# Side-chain changes in a minibinder against ApaG

The target was the Co2+/Mg2+ efflux protein ApaG from Bdellovibrionota.

Target sequence: MTYPFVSISNNFKIEIKTDFDFDQSNPLQYQYLFRYTILITNTGDVPAQLVSRKWNIKDGKGVVRYVEGPGVIGQTPYFEPGKSFEYQSFCPLPTMEGEMWGYFNMVDDRGQTFKIDTPVFRFQVPKEFIDIY

Starting binder sequence: SRRLREIEAFIAGAHDFISKYIHDPDVPRAKFEDLLAKTKAQIRRARALLDATPNDDVTEEANRLFFAFMQLGDIQHHLQKRLA

In silico complex, binder last:
């Protein structure tokens, strides 16, 4: 399975995969960098535009932070039925595991707003890196 | 803080440049290479600020800094794909 974290929300499918960035991490300083890739597909028949994103980010010690901002990569993609948009981002954590969840704010051609919820997606340092000393 | 606002201003400018020029064949490859180098420098700057911030600091400013670092990563990845 290429994208293990999946949600369907308001006729949008959100598929997410996560990776550990070993080269940009510094475990001795508790600096773990994770990547995530999100594929968003309009599986319905109503066009809509992505206008903002909101995230909850929880580290392995239970500390939760909230972030929000307009668009993705400075873009507000417009989704005709059947269209997809993919992007990748980074999540720095002070722990070897964590999780993220949230939603995108959407607007249709009539100006009606709605949310599309992501799944909860998880970060974890692979076992082979945990045993390195 | 002033350093966070400077990073956020860079992000806004990079987003604007990408939105206008990422598909423009007349823009030299060197312009994208220059922006990528500057983006990497801003990543190092933002990382240093994050490292100086307590991990349990979830104030609005700390969360803005966290998000700014994420946005710089987005920009770096997008530019690397364009230049690949």
């Amino acid at each position: 399975m290429t994208y293990p974290f999946v949600s369907i929300s308001n006729n949008f499918k959100i598929e997410i995969k996560t990776d550990f960035d070993f080269d940009q991490s510094n475990p001795l300083q508790y600096q773990y960098l994770f990547r995530y890739t999100i594929l968003i597909t309009n599986t319905g028949d109503v066009p809509a535009q992505l206008v903002s994103r909101k995230w909850n980010i929880k580290d392995g010690k239970g500390v939760v932070r909230y972030v929000e901002g307009p668009g993705v990569i400075g873009q507000t993609p417009y989704f005709e039925p059947g269209k997809s948009f993919e992007y990748q981002s980074f999540c720095p954590l002070p722990t070897m595991e964590g999780e993220m969840w949230g939603y995108f704010n959407m607007v249709d051609d009539r100006g009606q707003t709605f949310k599309i919820d992501t799944p909860v997606f998880r970060f974890q340092v692979p076992k082979e890196f945990i045993d390195i000393y | 803080s002033r350093r966070l606002r400077e990073i956020e201003a860079f992000i806004a400018g990079a987003h604007d440049f990408i939105s206008k020029y990422i598909h423009d064949p007349d823009v030299p490859r060197a312009k994208f290479e220059d922006l990528l180098a500057k983006t990497k420098a801003q990543i190092r700057r933002a990382r240093a600020l994050l490292d100086a911030t307590p991990n349990d600091d979830v104030t609005e400013e700390a969360n803005r800094l966290f998000f700014a670092f994420m946005q710089l990563g987005d920009i770096q990845h997008h530019l690397q794909k364009r230049l690949a």

Nothing was measured experimentally; all structures and effects on binding were predicted by computation.

## Trial 1: Asn63 to Ser and Phe67 to Leu

Both changes lay in binder helix 3. Asn63 had hydrogen-bonded to target Arg65 and the Tyr66 backbone, while Phe67 had covered target Arg53, Val67, Glu68 and Gly69. The pair was predicted to be strongly deleterious, leaving the starting design as the current lead. Ser63 kept only the backbone bond, and Leu67 reached only target Val67. The smaller side chains probably covered too little of the target's strands, although their effects were not separated.

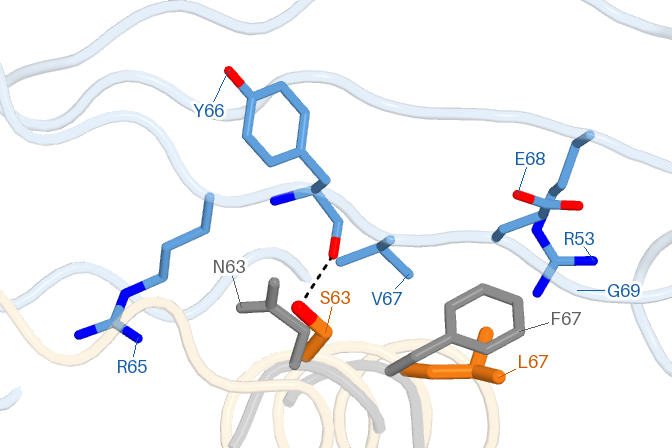
Binder Asn63 to Ser and Phe67 to Leu, with old side chains gray, new ones orange, and target residues including Arg65 and Val67 blue. Throughout, dashed lines are the polar contacts of just the one model drawn; only those that persist from model to model count as bonds in the text.

## Trial 2: Phe69 to Trp and Met70 to Leu

In helix 3, Phe69 had rested against target Leu33 and Pro92, and Met70 against target Tyr36 and Ile57. Computed binding went down sharply, and both changes were dropped. The variant could not be placed reliably on the target, so its contacts were unknown. The larger ring or the branched leucine may have fitted this hydrophobic surface poorly.

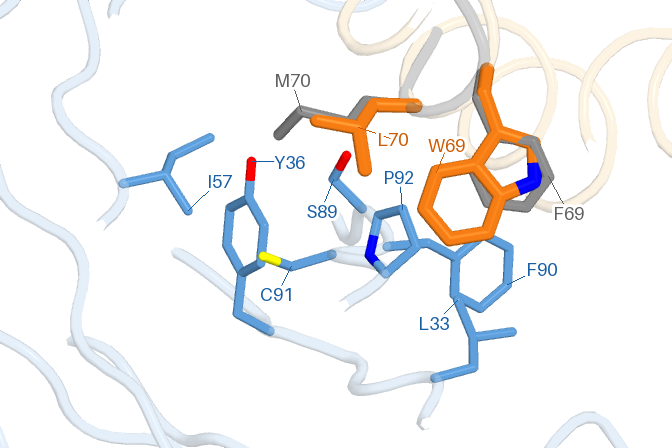
Binder Phe69 to Trp and Met70 to Leu, superimposed on the earlier design's pose, near target Leu33, Tyr36, Ile57 and Pro92.

## Trial 3: Phe67 to Trp

This change enlarged the helix 3 ring lying over target Arg53, Val67, Glu68 and Gly69. It was predicted to be neutral and was not kept. Trp67 preserved those contacts, reached target Trp55 and hydrogen-bonded to the target's Glu68 backbone. The site appeared to accept either aromatic ring, with no net return from the extra contacts.

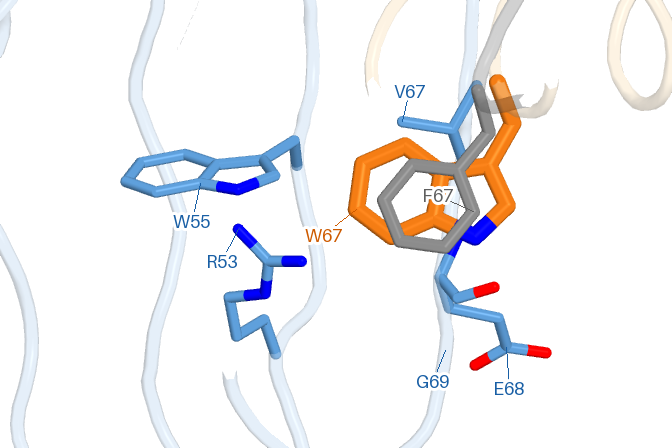
Binder Phe67 to Trp, with target Arg53, Trp55, Val67, Glu68 and Gly69.

## Trial 4: Val58 to Ala

Val58, in the binder loop before helix 3, had leaned on target Arg65. Trimming it to alanine was computed to be unfavorable, and valine stayed. Ala58 made no lasting contact with the target, suggesting that a methyl group was too small to support the loop against this strand.

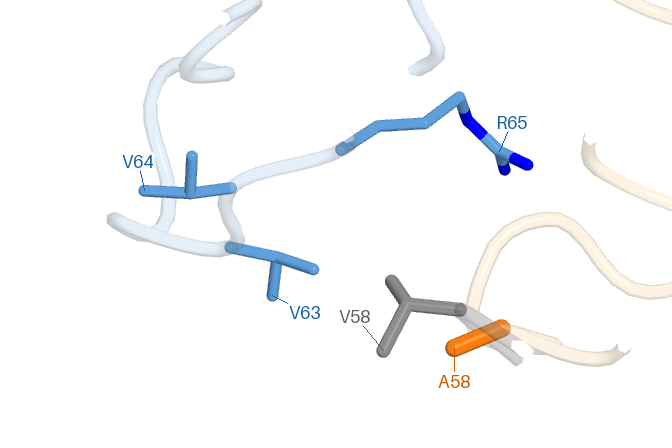
Binder Val58 to Ala, beside target Val63, Val64 and Arg65.

## Trial 5: Val58 to Ile

The same loop valine, next to target Arg65, was lengthened by one carbon. Computed binding was essentially unchanged, and the current lead stood. Ile58 only grazed target Val63, Val64 and Arg65, and binder Asn55 lost its backbone hydrogen bond to that arginine. Extra bulk seemed tolerable here but added little packing.

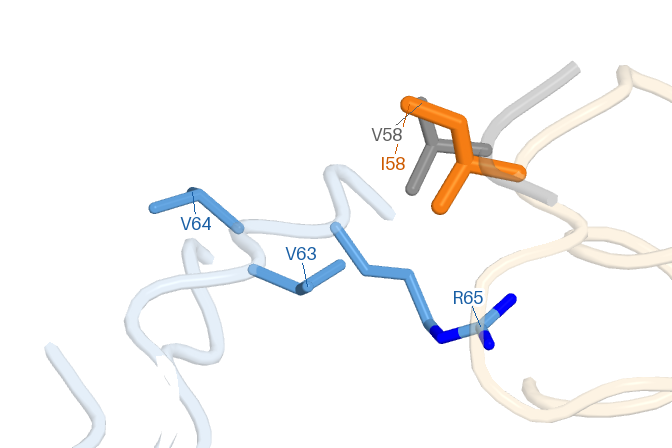
Binder Val58 to Ile, beside target Val63, Val64 and Arg65.

## Trial 6: Asp57 to Asn and Phe66 to Tyr

The backbone of loop residue Asp57 had hydrogen-bonded to target Arg65, and Phe66 in helix 3 had sat among target Ile57, Arg65 and Pro92. Together the changes were predicted to be deleterious and were discarded. Asn57 retained the backbone bond, while Tyr66 gained a hydrogen bond to target Arg65 but lost touch with Ile57. A hydroxyl may have suited this partly hydrophobic site poorly, though removing a negative charge near the arginine could also have mattered.

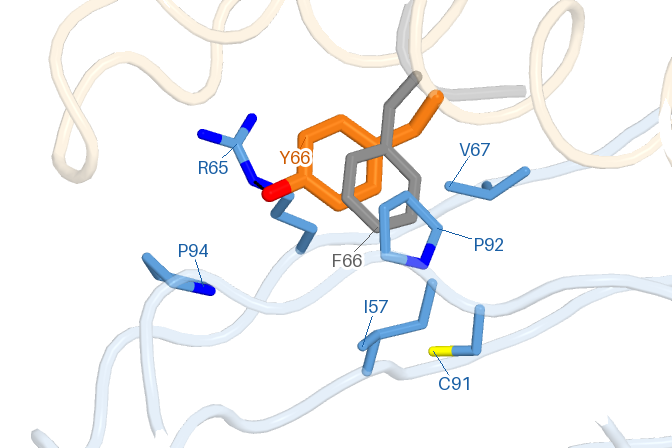
Binder Phe66 to Tyr, among target residues including Ile57, Arg65 and Pro92.

## Trial 7: Val58 to Thr and Gln76 to Arg

Loop residue Val58 had contacted target Arg65, whereas Gln76 in helix 3 had only brushed target Gln24 and Phe90. Computed binding went up, and this variant became the current lead. Thr58 lay in light contact with target Val63, Val64 and Arg65, and Arg76 hydrogen-bonded to target Gln24. Elsewhere, binder Arg47 met target Gln31, and binder His77 met target Phe90. Arginine's longer reach was a plausible source of the gain, but neither change was tested alone.

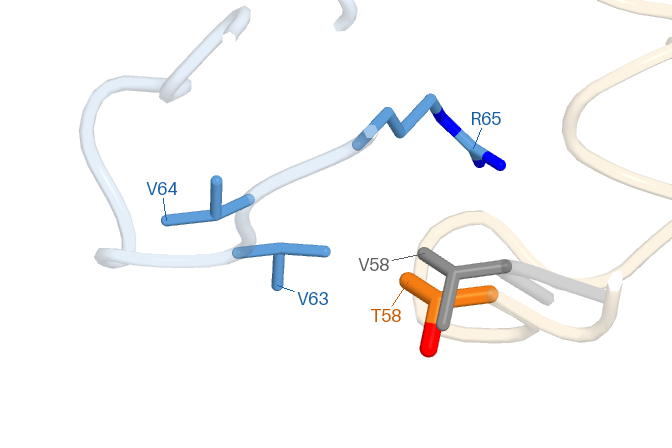
Binder Val58 to Thr, beside target Val63, Val64 and Arg65.

## Trial 8: Asp51 to Asn and Phe66 to Trp

Asp51 in helix 2 had hydrogen-bonded to target Gln31, and binder Phe66 had nestled against target Ile57, Arg65 and Pro92. The combination was computed to be highly unfavorable and was rejected. Asn51 kept its hydrogen bond, but Trp66 no longer touched target Ile57, and binder Arg76 lost its bond to target Gln24. The contacts suggested that the bulky indole could not settle where phenylalanine had.

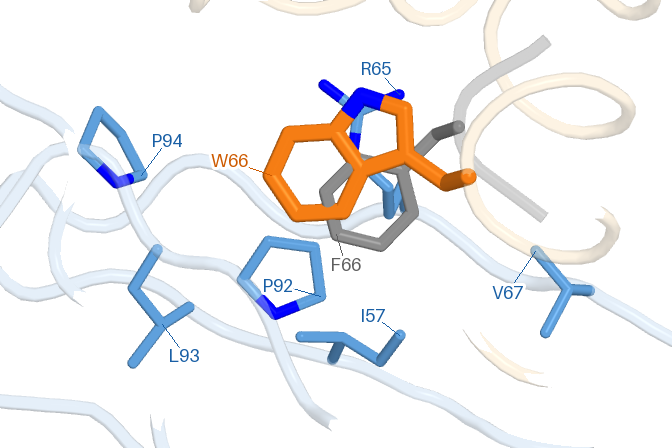
Binder Phe66 to Trp, among target residues including Ile57, Arg65 and Pro92.

## Trial 9: Arg47 to Lys

Arg47 in helix 2 had lain against target Gln31, and the change preserved its positive charge. Computed binding went down steeply, so arginine was retained. Lys47 left target Gln31 to hydrogen-bond with the Gln24 backbone, while binder Arg76 lost its own bond to that residue. Charge alone was apparently insufficient, and arginine's flat, extended end may have helped organize this polar region.

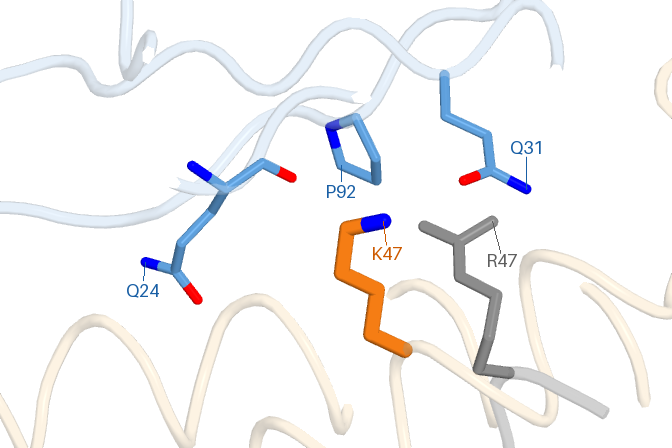
Binder Arg47 to Lys, with target Gln24, Gln31 and Pro92.

## Trial 10: His78 to Val

His78, late in helix 3, had touched target Ile73. Valine there was predicted to be deleterious and was not adopted. Val78 still met the isoleucine, but binder Arg47, Met70 and His77 lost contact with target Gln31, Pro92 and Phe90, respectively, as other contacts formed. Local packing did not explain the result; valine's low preference for helices may have contributed.

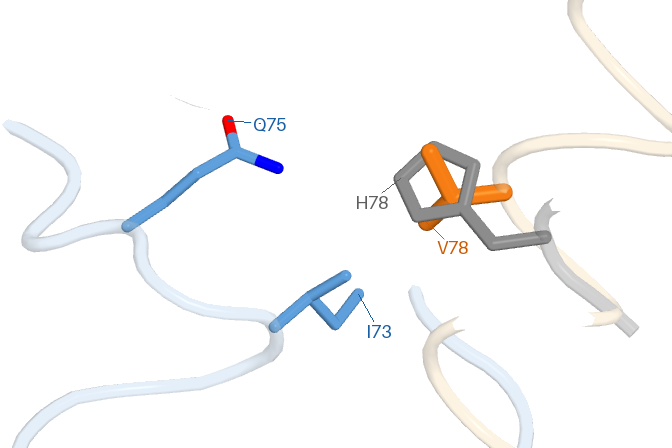
Binder His78 to Val, near target Ile73 and Gln75.

## Trial 11: Ala14 to Met and Asp74 to Glu

Ala14 in helix 1 had no persistent target contact. In the current lead, Asp74 in helix 3 had touched target Ile73 and Ser89 and hydrogen-bonded to the serine. The pair was predicted to be beneficial, and both changes were carried forward. Glu74 kept those interactions and added a salt bridge to target Arg53, while Met14 found no stable partner on the target. The longer acid probably reached the arginine more easily, although an indirect contribution from Met14 could not be excluded.

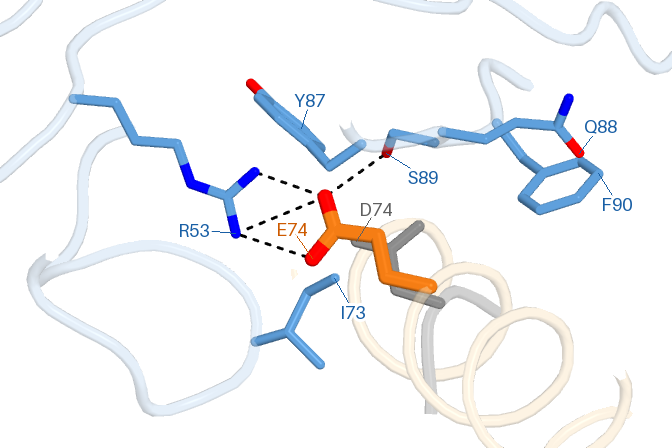
Binder Asp74 to Glu, with target residues including Arg53, Ile73 and Ser89.

## Trial 12: Phe67 to Lys and Met70 to Ile

On helix 3, Phe67 had spanned target Arg53 and Val67 through Gly69, and Met70 had reached target Tyr36 and Ile57. These changes were computed to be very unfavorable, and neither was kept. Lys67 touched target Val67 and hydrogen-bonded to the Glu68 backbone. Ile70 lost methionine's packing and made only a backbone hydrogen bond to target Ser89. The new polar bonds apparently could not replace the nonpolar contact, and a positive charge near target Arg53 may have added a penalty.

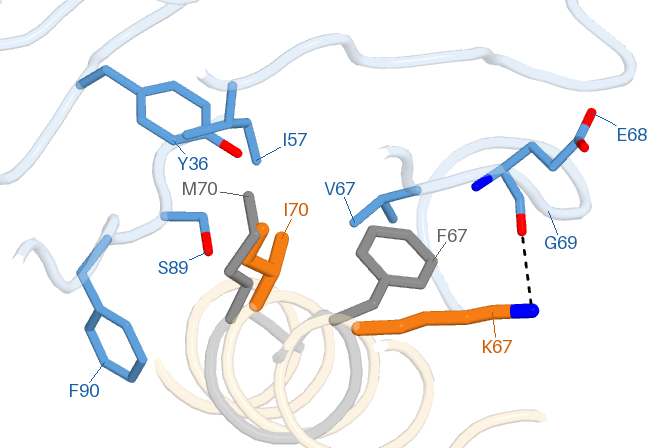
Binder Phe67 to Lys and Met70 to Ile, with target residues including Tyr36, Ile57, Val67, Glu68 and Ser89.

## Trial 13: Gly73 to Leu

Gly73 in helix 3 had made only marginal contact with target Phe90. With leucine in its place, computed binding went up, and the variant became the current lead. Leu73 packed against target Leu33 and Phe90, while binder Met70 shifted from target Tyr36 to Pro92. Leucine most likely filled a hydrophobic gap left by glycine, and it may also have steadied the helix.

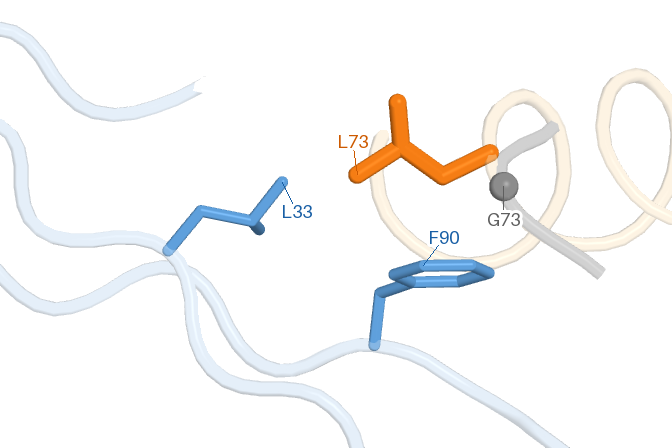
Binder Gly73 to Leu, with target Leu33 and Phe90.

## Trial 14: Asp51 to Asn

Asp51, the helix 2 hydrogen-bond partner of target Gln31, was now changed alone. The effect was predicted to be neutral, and aspartate remained. Asn51 made the same bond, so the charge seemed dispensable. This pointed to Phe66 to Trp as the likelier cause of the loss in trial 8, although the current lead had changed since then.

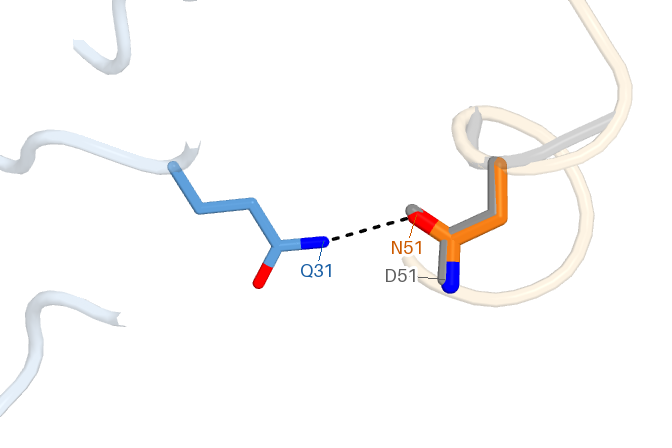
Binder Asp51 to Asn, beside target Gln31.

## Trial 15: Asp57 to Ser and Glu74 to Leu

Loop residue Asp57 had bonded through its backbone to target Arg65. Glu74 in helix 3 had paired with target Arg53, hydrogen-bonded to Ser89 and touched Ile73. The variant was predicted to be strongly deleterious and was set aside. Ser57 preserved the backbone bond, whereas Leu74 stayed against target Ile73 and Ser89 without the salt bridge or hydrogen bond. Losing these polar interactions was the probable cause, though the loop change was not assessed separately.

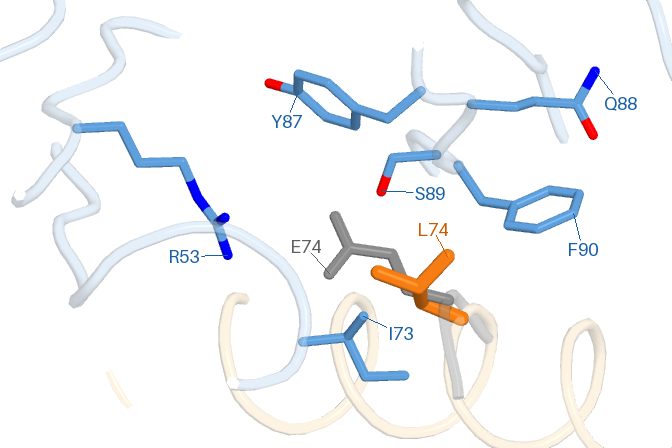
Binder Glu74 to Leu, with target residues including Arg53, Ile73 and Ser89.

## Trial 16: Asn55 to Val and His78 to Met

Loop residue Asn55 had rested on target Pro94 and made a backbone hydrogen bond to target Arg65, while His78 in helix 3 had contacted target Ile73. Computed binding stayed about level, and the current lead was retained. Both new residues reproduced the old contacts. Position 55 seemed not to need its amide, and methionine may have suited the helix at 78 better than valine had, although offsetting effects remained possible.

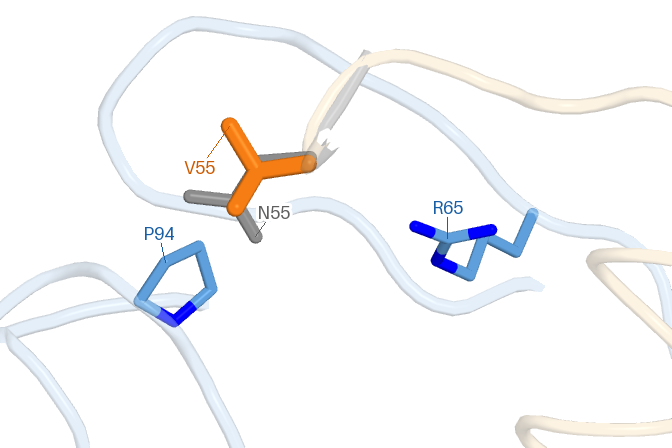
Binder Asn55 to Val, with target Arg65 and Pro94.

## Final design: Ala14 to Met, Val58 to Thr, Gly73 to Leu, Asp74 to Glu and Gln76 to Arg

The best design came from trial 13 and included the changes from trials 7 and 11. Its computed binding was far above that of the starting design, and its interface was predicted with confidence.

Final binder sequence: SRRLREIEAFIAGMHDFISKYIHDPDVPRAKFEDLLAKTKAQIRRARALLDATPNDDTTEEANRLFFAFMQLLEIRHHLQKRLA

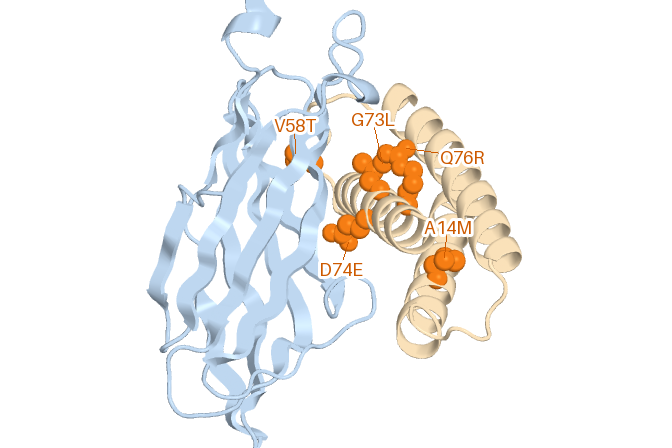
The final complex, with the target pale blue, the binder pale orange and side chains that differ from the start as orange spheres.

The predictions favored an interface carried by binder helix 3. Its nonpolar face placed Phe66 against target Ile57, Arg65 and Pro92, Phe or Trp at 67 over target Arg53 and Val67, and Leu73 against target Leu33 and Phe90, with binder Phe69 and Met70 retained alongside. Position 74 appeared to need an acid, preferably glutamate, to engage target Arg53 and Ser89.

Around this core, the predictions favored binder Arg47 and a hydrogen-bonding side chain at 51, both facing target Gln31. The binder loop held target Arg65 through its backbone and preferred a residue larger than alanine at 58. Support for binder Met14 and Arg76 was weaker, since neither was tested alone or figured among the final contacts.

Lysine at 47, alanine at 58 and valine at 78 were each computed to be unfavorable. With less certainty, because they came in pairs, the predictions also argued against enlarging binder Phe66 or Phe69, removing the ring at 67, shortening Asn63, branching the side chain at 70, or making position 74 nonpolar.